The target is the HTH-type transcriptional regulator YodB from Alphaproteobacteria.

Target sequence: MKRKNCCPIAQALGVLGDKWSLIVLRDVIFGKKRHFNDLLASPEKISTNILSNRLKTLQQESLLCCSVDLENRRSKIYTPTEKAQDLVPVLVELYKWGEKYNDRADTAENPLQE

Starting binder sequence: SRAESIRIVRRRMRRLERKMRAIDPRLAEEMIAAGEPEEKAVLARAKTEAMKYYFQMYIFAKNILEYLQ

This is the structural model for those sequences.
Amino acid sequence: MKRKNCCPIAQALGVLGDKWSLIVLRDVIFGKKRHFNDLLASPEKISTNILSNRLKTLQQESLLCCSVDLENRRSKIYTPTEKAQDLVPVLVELYKWGEKYNDRADTAENPLQE
Amino acid sequence: SRAESIRIVRRRMRRLERKMRAIDPRLAEEMIAAGEPEEKAVLARAKTEAMKYYFQMYIFAKNILEYLQ
């Protein structure tokens, strides 16, 4: 259902409001990942079912294009669209915010202490 | 500002380099020197999950830095 006068932030969250959509976009844009198996190897350990669903959603929202890998025709290549590239400043601000408030203890960067 | 953003990213990159060097200094130098075409192959040579994690974080930071510059 389309909402008139809906806040643009709320509209964006309709597309981006789960953890995995932005993580997949980060991996495609800044991780330069293009193939399903590369994306499945994310540091956050996304499941196959979730990844498959998010790739479908991101394609439906025109954030990713999907094409056949000419070197391996059983495989698909996912590339970011111009619409997705417009989200790069958002990803950068999220990165900076996360670094600032995940402070100098850096416990998230020390997996051996888990 | 853009300059502040660059400083934040560079500081994180230095921290990640130290963590990688603490695990495997020879591979860390290869990882730091790797260009984009080599990154997948070099990542596959990591022998620990921690090393794989740090290098992936390093790749994100490096590409964010390139965007900022």

All structures and effects on binding described here are computed rather than measured, and may be mistaken.

What do Q56I and A61G do to the starting binder? In its fourth helix, Q56 hydrogen-bonds to target K33 and rests against target P43, while A61 grazes target Y95. Predicted affinity is essentially unchanged, so the start remains the running best. I56 keeps the P43 contact without the hydrogen bond, and binder E66 gains a salt bridge to target K32, which may compensate.

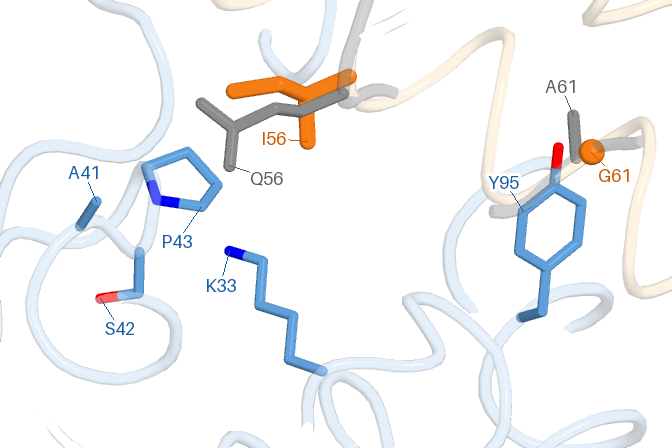
Q56I and A61G near target K33, P43 and Y95, with old side chains in gray, new ones in orange and target residues in blue. In every panel, a dashed line is a polar contact in that particular model; the discussion ignores those that don't recur across predictions.

How does the binder respond to R12L with F60L? R12, in the first helix, hydrogen-bonds to target Y95 and pairs with target E99, while F60 lies against target R26, D27, F30 and G31. The mutant is expected to be a weaker binder and is dropped. L12 still touches both partners but cannot make polar bonds, and the smaller L60 reaches only R26 and F30. Either loss could be responsible.

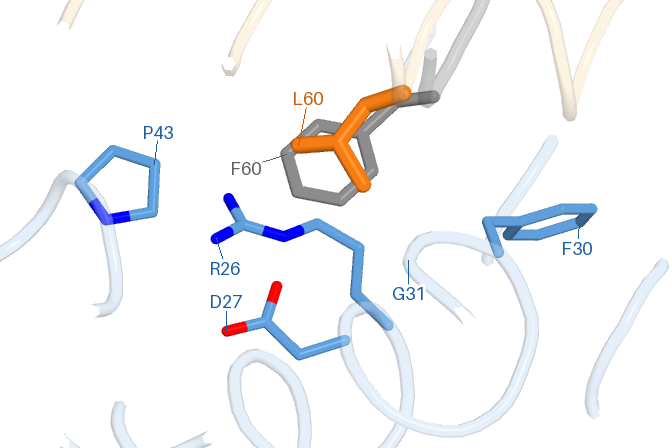
F60L beside target R26, D27, F30 and G31.

What happens with A50Q and L68E? These fourth-helix positions only brush target L112 and V92, respectively. The pair is predicted to be harmless but no help, and is not kept. Q50 reaches target A108 and neighboring binder residues gain contacts, while E68 stays marginal, which may be why its charge is tolerated.

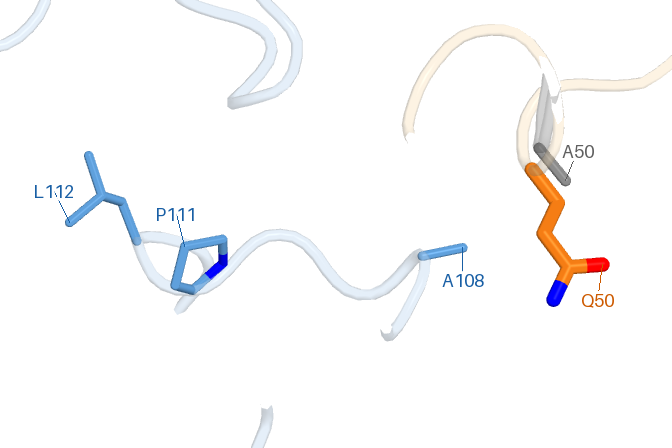
A50Q near target A108, P111 and L112.

What if Q56I is paired with A50I? Q56 bonds to target K33 and touches P43, and A50 skims target L112. Predicted affinity holds level, and the running best stands. I50 meets target N110, while I56 hardly reaches P43. Both Q56I mutants suggest that the bond to K33 is dispensable in this design.

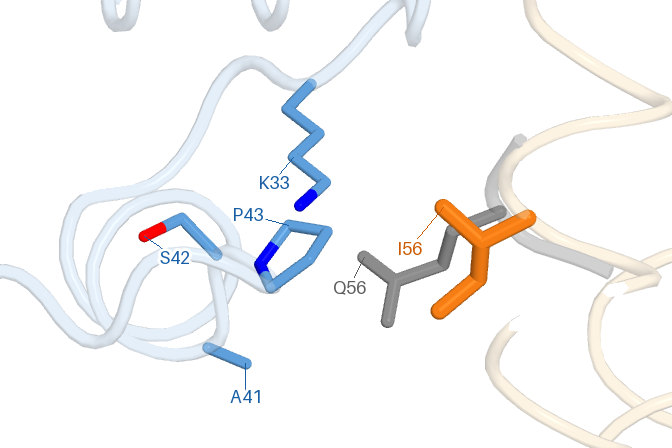
Q56I near target K33, A41 and P43.

How do K19R and I64M fare? K19, in the first helix, grazes target N110, and I64, in the fourth, sits against target F30 and Y95. Together they are predicted to improve binding, and this mutant becomes the running best. R19 hydrogen-bonds to the backbone of target D106, and binder R12 gains a salt bridge to that residue. M64 adds target V92, plausibly because flexible methionine fits further into the hydrophobic patch. Either mutation could supply the gain.

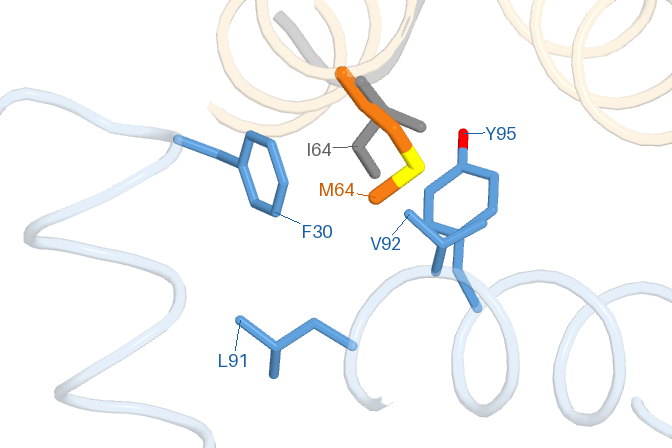
I64M among target F30, L91, V92 and Y95.

What does M57H do on its own? M57, in the fourth helix, leans on target P43. Predicted affinity increases, and H57 joins the running best. Histidine touches the same proline, while binder L16 and N63 lose contact with target D106 and K32, respectively. A compact ring may suit the proline surface, but the contacts do not explain the gain.

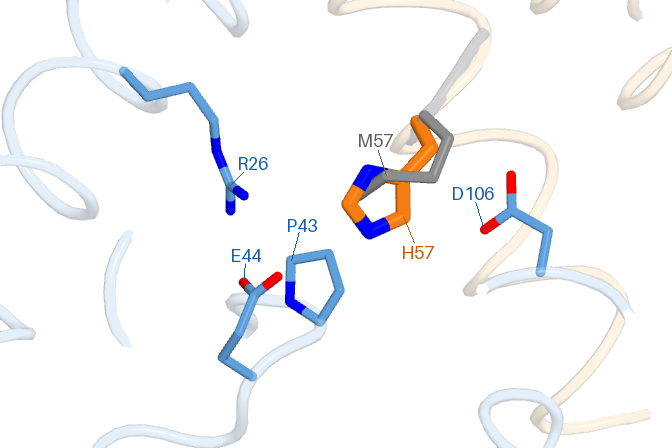
M57H near target R26, P43 and E44.

What comes of combining K40R, T48H, H57W and L68I? K40, in the third helix, forms a salt bridge with target D38, and loop residue T48 has no lasting partner. H57 touches target P43, and L68 brushes target V92. Predicted affinity decreases sharply, and the set is discarded. W57 adds target R26 and I68 settles against V92, but R40 loses the salt bridge. Binder Y53 also leaves P43, and binder Q56 loses its hydrogen bonds to target K33 and A41. Tryptophan may crowd these neighbors, though its effect is not isolated.

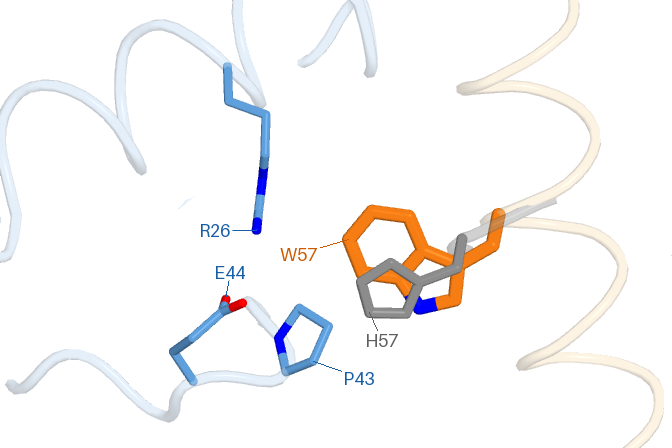
H57W near target R26, P43 and E44.

What about F60L together with Y54E? F60 now spans target R26, D27, F30, G31 and P43, while Y54 only skims target P111. The mutant is expected to bind about as well as the running best, which stays in place. E54 makes no stable contact, and L60 again keeps only R26 and F30. This tolerance points to R12L as the likelier cause of the earlier R12L/F60L decline, although the surrounding sequence has since changed.

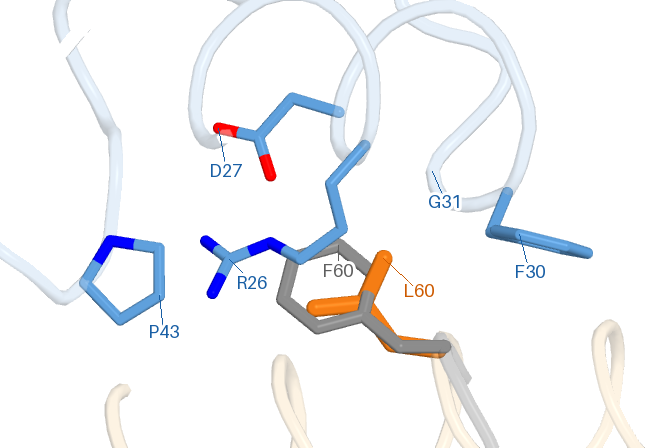
F60L beside target R26, D27, F30, G31 and P43.

What is the effect of A46R? A46 lies in a binder loop with no regular partner on the target. The mutation is predicted to be harmful and is rejected. R46 finds no partner either, but the salt bridges from binder E36 to target K32 and from binder K40 to target D38 disappear. The loop may influence how the third helix sits against the target.

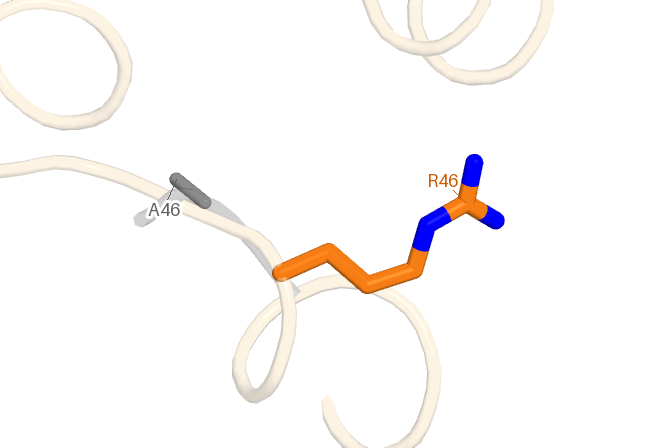
A46R, with the old binder laid onto the new pose and no target residue close enough to draw.

Where do L16I, E49L, Y54H and Y67F lead? L16 has no consistent target contact, E49 grazes target K45 and L112, and Y54 grazes target P111. Y67, near the end of the fourth helix, covers target V88 and V92. The combination is expected to reduce affinity and is set aside. None of the new side chains holds a contact. Losing the cover over the valines is the likeliest cost, even though phenylalanine lacks only tyrosine's hydroxyl.

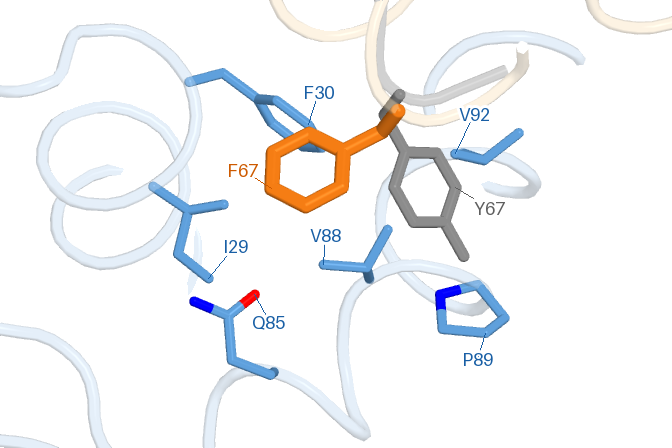
Y67F near target F30, V88, P89 and V92.

How do R12Y and Y53Q affect binding? R12 hydrogen-bonds to target Y95 and pairs with E99, while Y53 rests on target P43. Predicted affinity decreases, so neither is kept. Q53 retains P43 and adds a hydrogen bond to its backbone. Y12, like leucine before it, touches Y95 and E99 without the polar bonds, suggesting that bulk cannot substitute for arginine's chemistry.

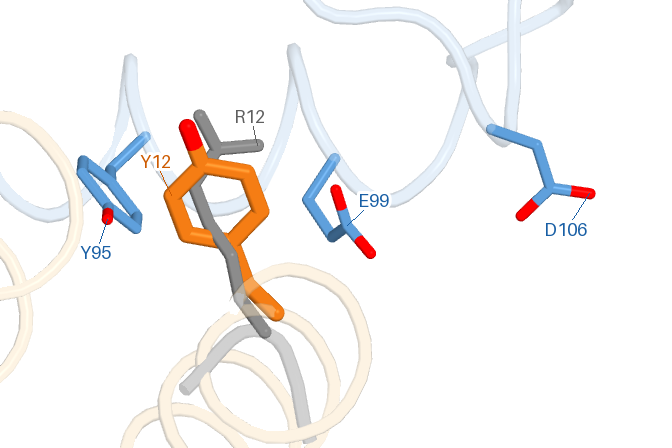
R12Y near target Y95, E99 and D106.

What follows from E4F, E36M, N63Q and Y67Q? E4 brushes target K96, and E36 forms a salt bridge with target K32. N63 hydrogen-bonds to the backbone of target F30, and Y67 covers target V88 and V92. This mutant is expected to be a much weaker binder and is abandoned. Its placement on the target is too uncertain to read contacts from. Removing a charge partner and an aromatic ring together could plausibly loosen the interface, but no single mutation can be blamed.

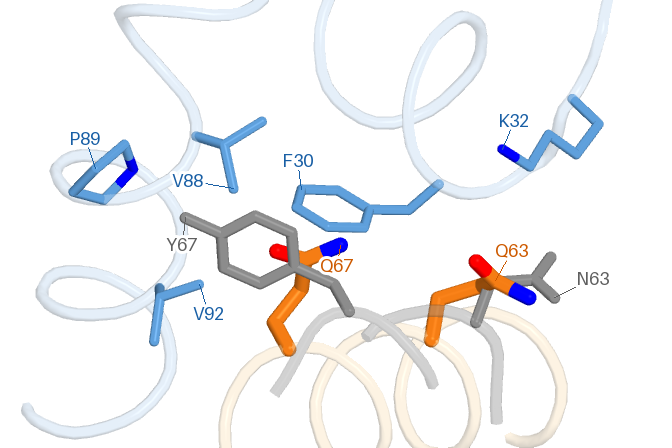
Y67Q and N63Q with target F30, K32, V88 and V92.

What do E29A, Y53W, F60Y and Y67W bring? E29, in the second helix, has no stable target contact. Y53 touches target P43, F60 spans target R26, D27, F30, G31 and P43, and Y67 covers target V88 and V92. The set is expected to enhance affinity, and all four enter the running best. Y60 keeps the ring's contacts and adds hydrogen bonds to target R26, D27 and K33, probably through its hydroxyl. The larger W67 adds target P89, W53 adds target D106, and A29 stays out of contact. The aromatic changes likely matter most, though their shares are unknown.

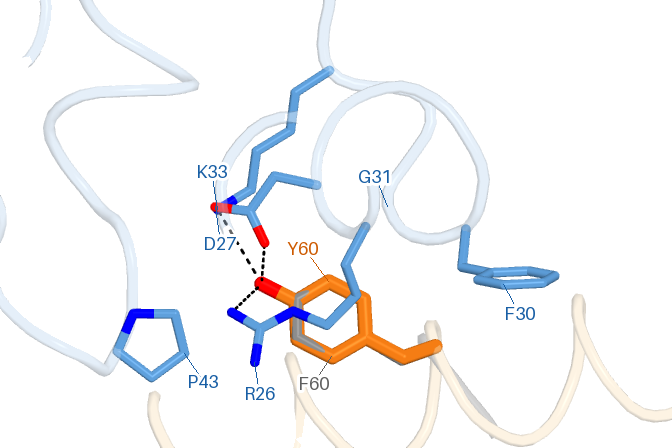
F60Y among target R26, D27, F30, G31, K33 and P43.

What happens when R12K accompanies E36N? R12 now hydrogen-bonds to target Y95 and pairs with target D106, and E36 pairs with target K32. The mutations are predicted to impair binding and are not adopted. K12 forms a salt bridge with target E99 but leaves Y95, N36 loses K32, and binder R19 loses its bond to D106. Positive charge alone may not replace arginine's broad hydrogen-bonding group, although E36N could also contribute.

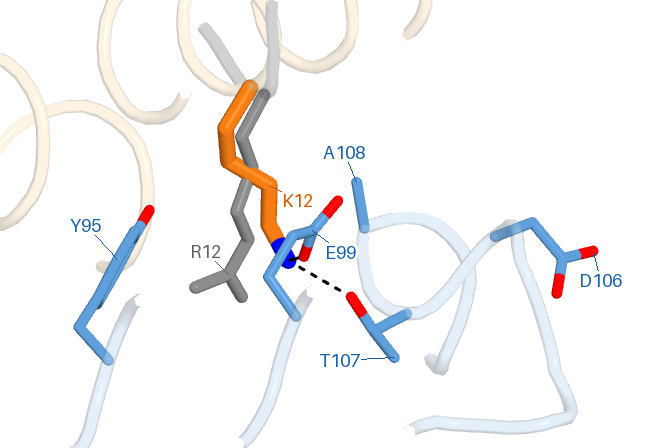
R12K near target Y95, E99 and D106.

How do R11Y and A61I compare with the running best? R11 only grazes target E99, and A61 only grazes target Y95. Predicted affinity falls, and both are left behind. I61 now presses against Y95, but Y11 has no partner, and binder I8 and R15 lose their hold on E99. The bulkier isoleucine may nudge the first helix away, so an added contact need not be a net gain.

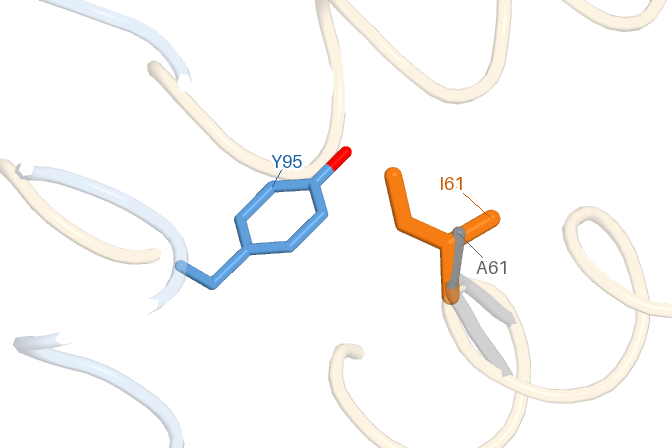
A61I beside target Y95.

What results from V9A, R11K, R12V and E49T? V9 touches target Y95, and R11 brushes target E99. R12 bonds to target Y95 and D106, and E49 pairs with target K45. This mutant is expected to bind more weakly and is dropped. K11 gains a salt bridge to E99, but A9 loses Y95, T49 loses K45, and V12 touches Y95 and E99 without polar bonds. Every mutant replacing R12 has lowered predicted affinity, though each also carried other mutations.

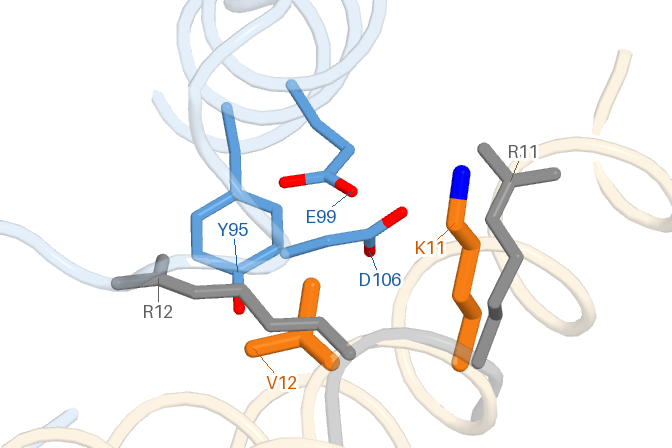
R12V and R11K near target Y95, E99 and D106.

What do L16I and N63H do together? L16 now touches target D106, while N63 contacts target F30 and K32 and hydrogen-bonds to the F30 backbone. The pair is predicted to be helpful and is carried into the running best. H63 keeps both neighbors without the hydrogen bond, and I16 makes no lasting contact. Binder W53 and I59 gain target E109 and G31, respectively, while the binder's R19 bond to target D106 and E36 salt bridge to target K32 are lost. Histidine's ring may fit well against F30, but these mixed changes give no clear explanation.

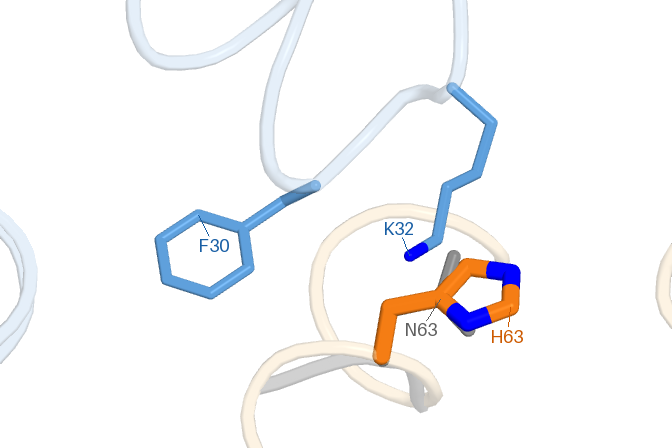
N63H beside target F30 and K32.

What is the effect of E4Q with A50L? E4 now forms a salt bridge with target K96, and A50 skims target P111 and L112. Predicted affinity shows no real change, so the running best is retained. Q4 gives up the salt bridge, L50 meets P111, and binder W53 loses target E109. These peripheral changes may be minor or may cancel out.

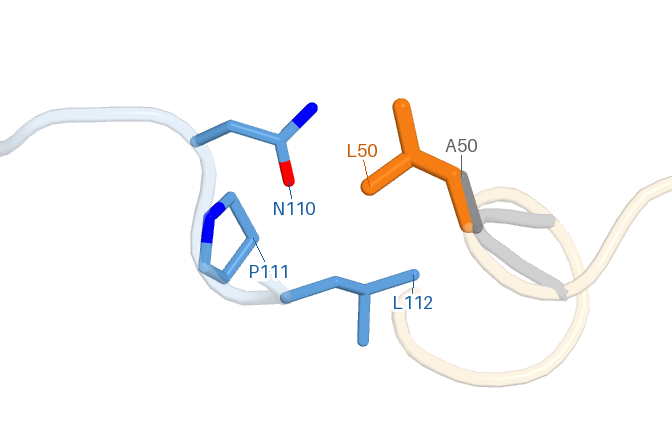
A50L near target N110, P111 and L112.

The best design overall carries L16I, K19R, E29A, Y53W, M57H, F60Y, N63H, I64M and Y67W. It has a confidently modelled interface and is expected to be a much stronger binder than the start.

Final binder sequence: SRAESIRIVRRRMRRIERRMRAIDPRLAAEMIAAGEPEEKAVLARAKTEAMKWYFQHYIYAKHMLEWLQ

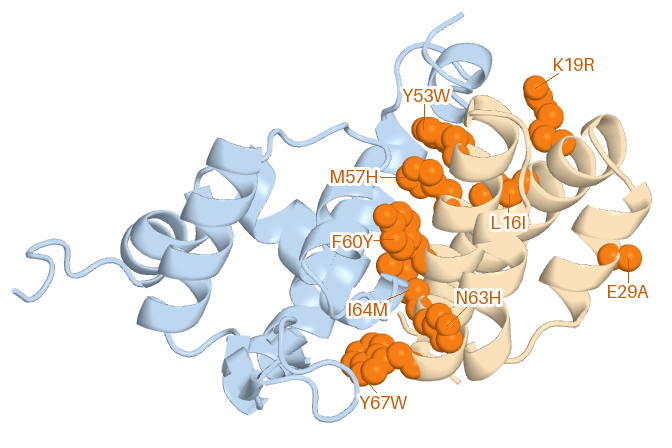
The final complex, with the target in pale blue, the binder in pale orange and side chains that differ from the start as orange spheres.

The predictions favor a binder whose fourth helix covers the target's hydrophobic surface, with methionine at 64 against target F30, V92 and Y95, and tryptophan at 67 over target V88, P89 and V92. Tyrosine at 60 combines a ring with hydrogen bonds to target R26 and D27. Histidine suits 57, beside target P43, and appears to suit 63, beside target F30 and K32. Of these choices, only H57 was introduced alone.

In the first helix, the predictions favor arginine at 12, bonding to target Y95 and a nearby acidic residue, supported by binder R15 at target E99. In the third, they favor keeping K40 opposite target D38 and E36 near target K32. Position 50 tolerates varied side chains with no predicted gain. Changes to avoid are arginine at loop position 46 and, less certainly because they came with other mutations, replacing R12, putting tryptophan at 57 or isoleucine at 61, and shrinking the side chain at 67.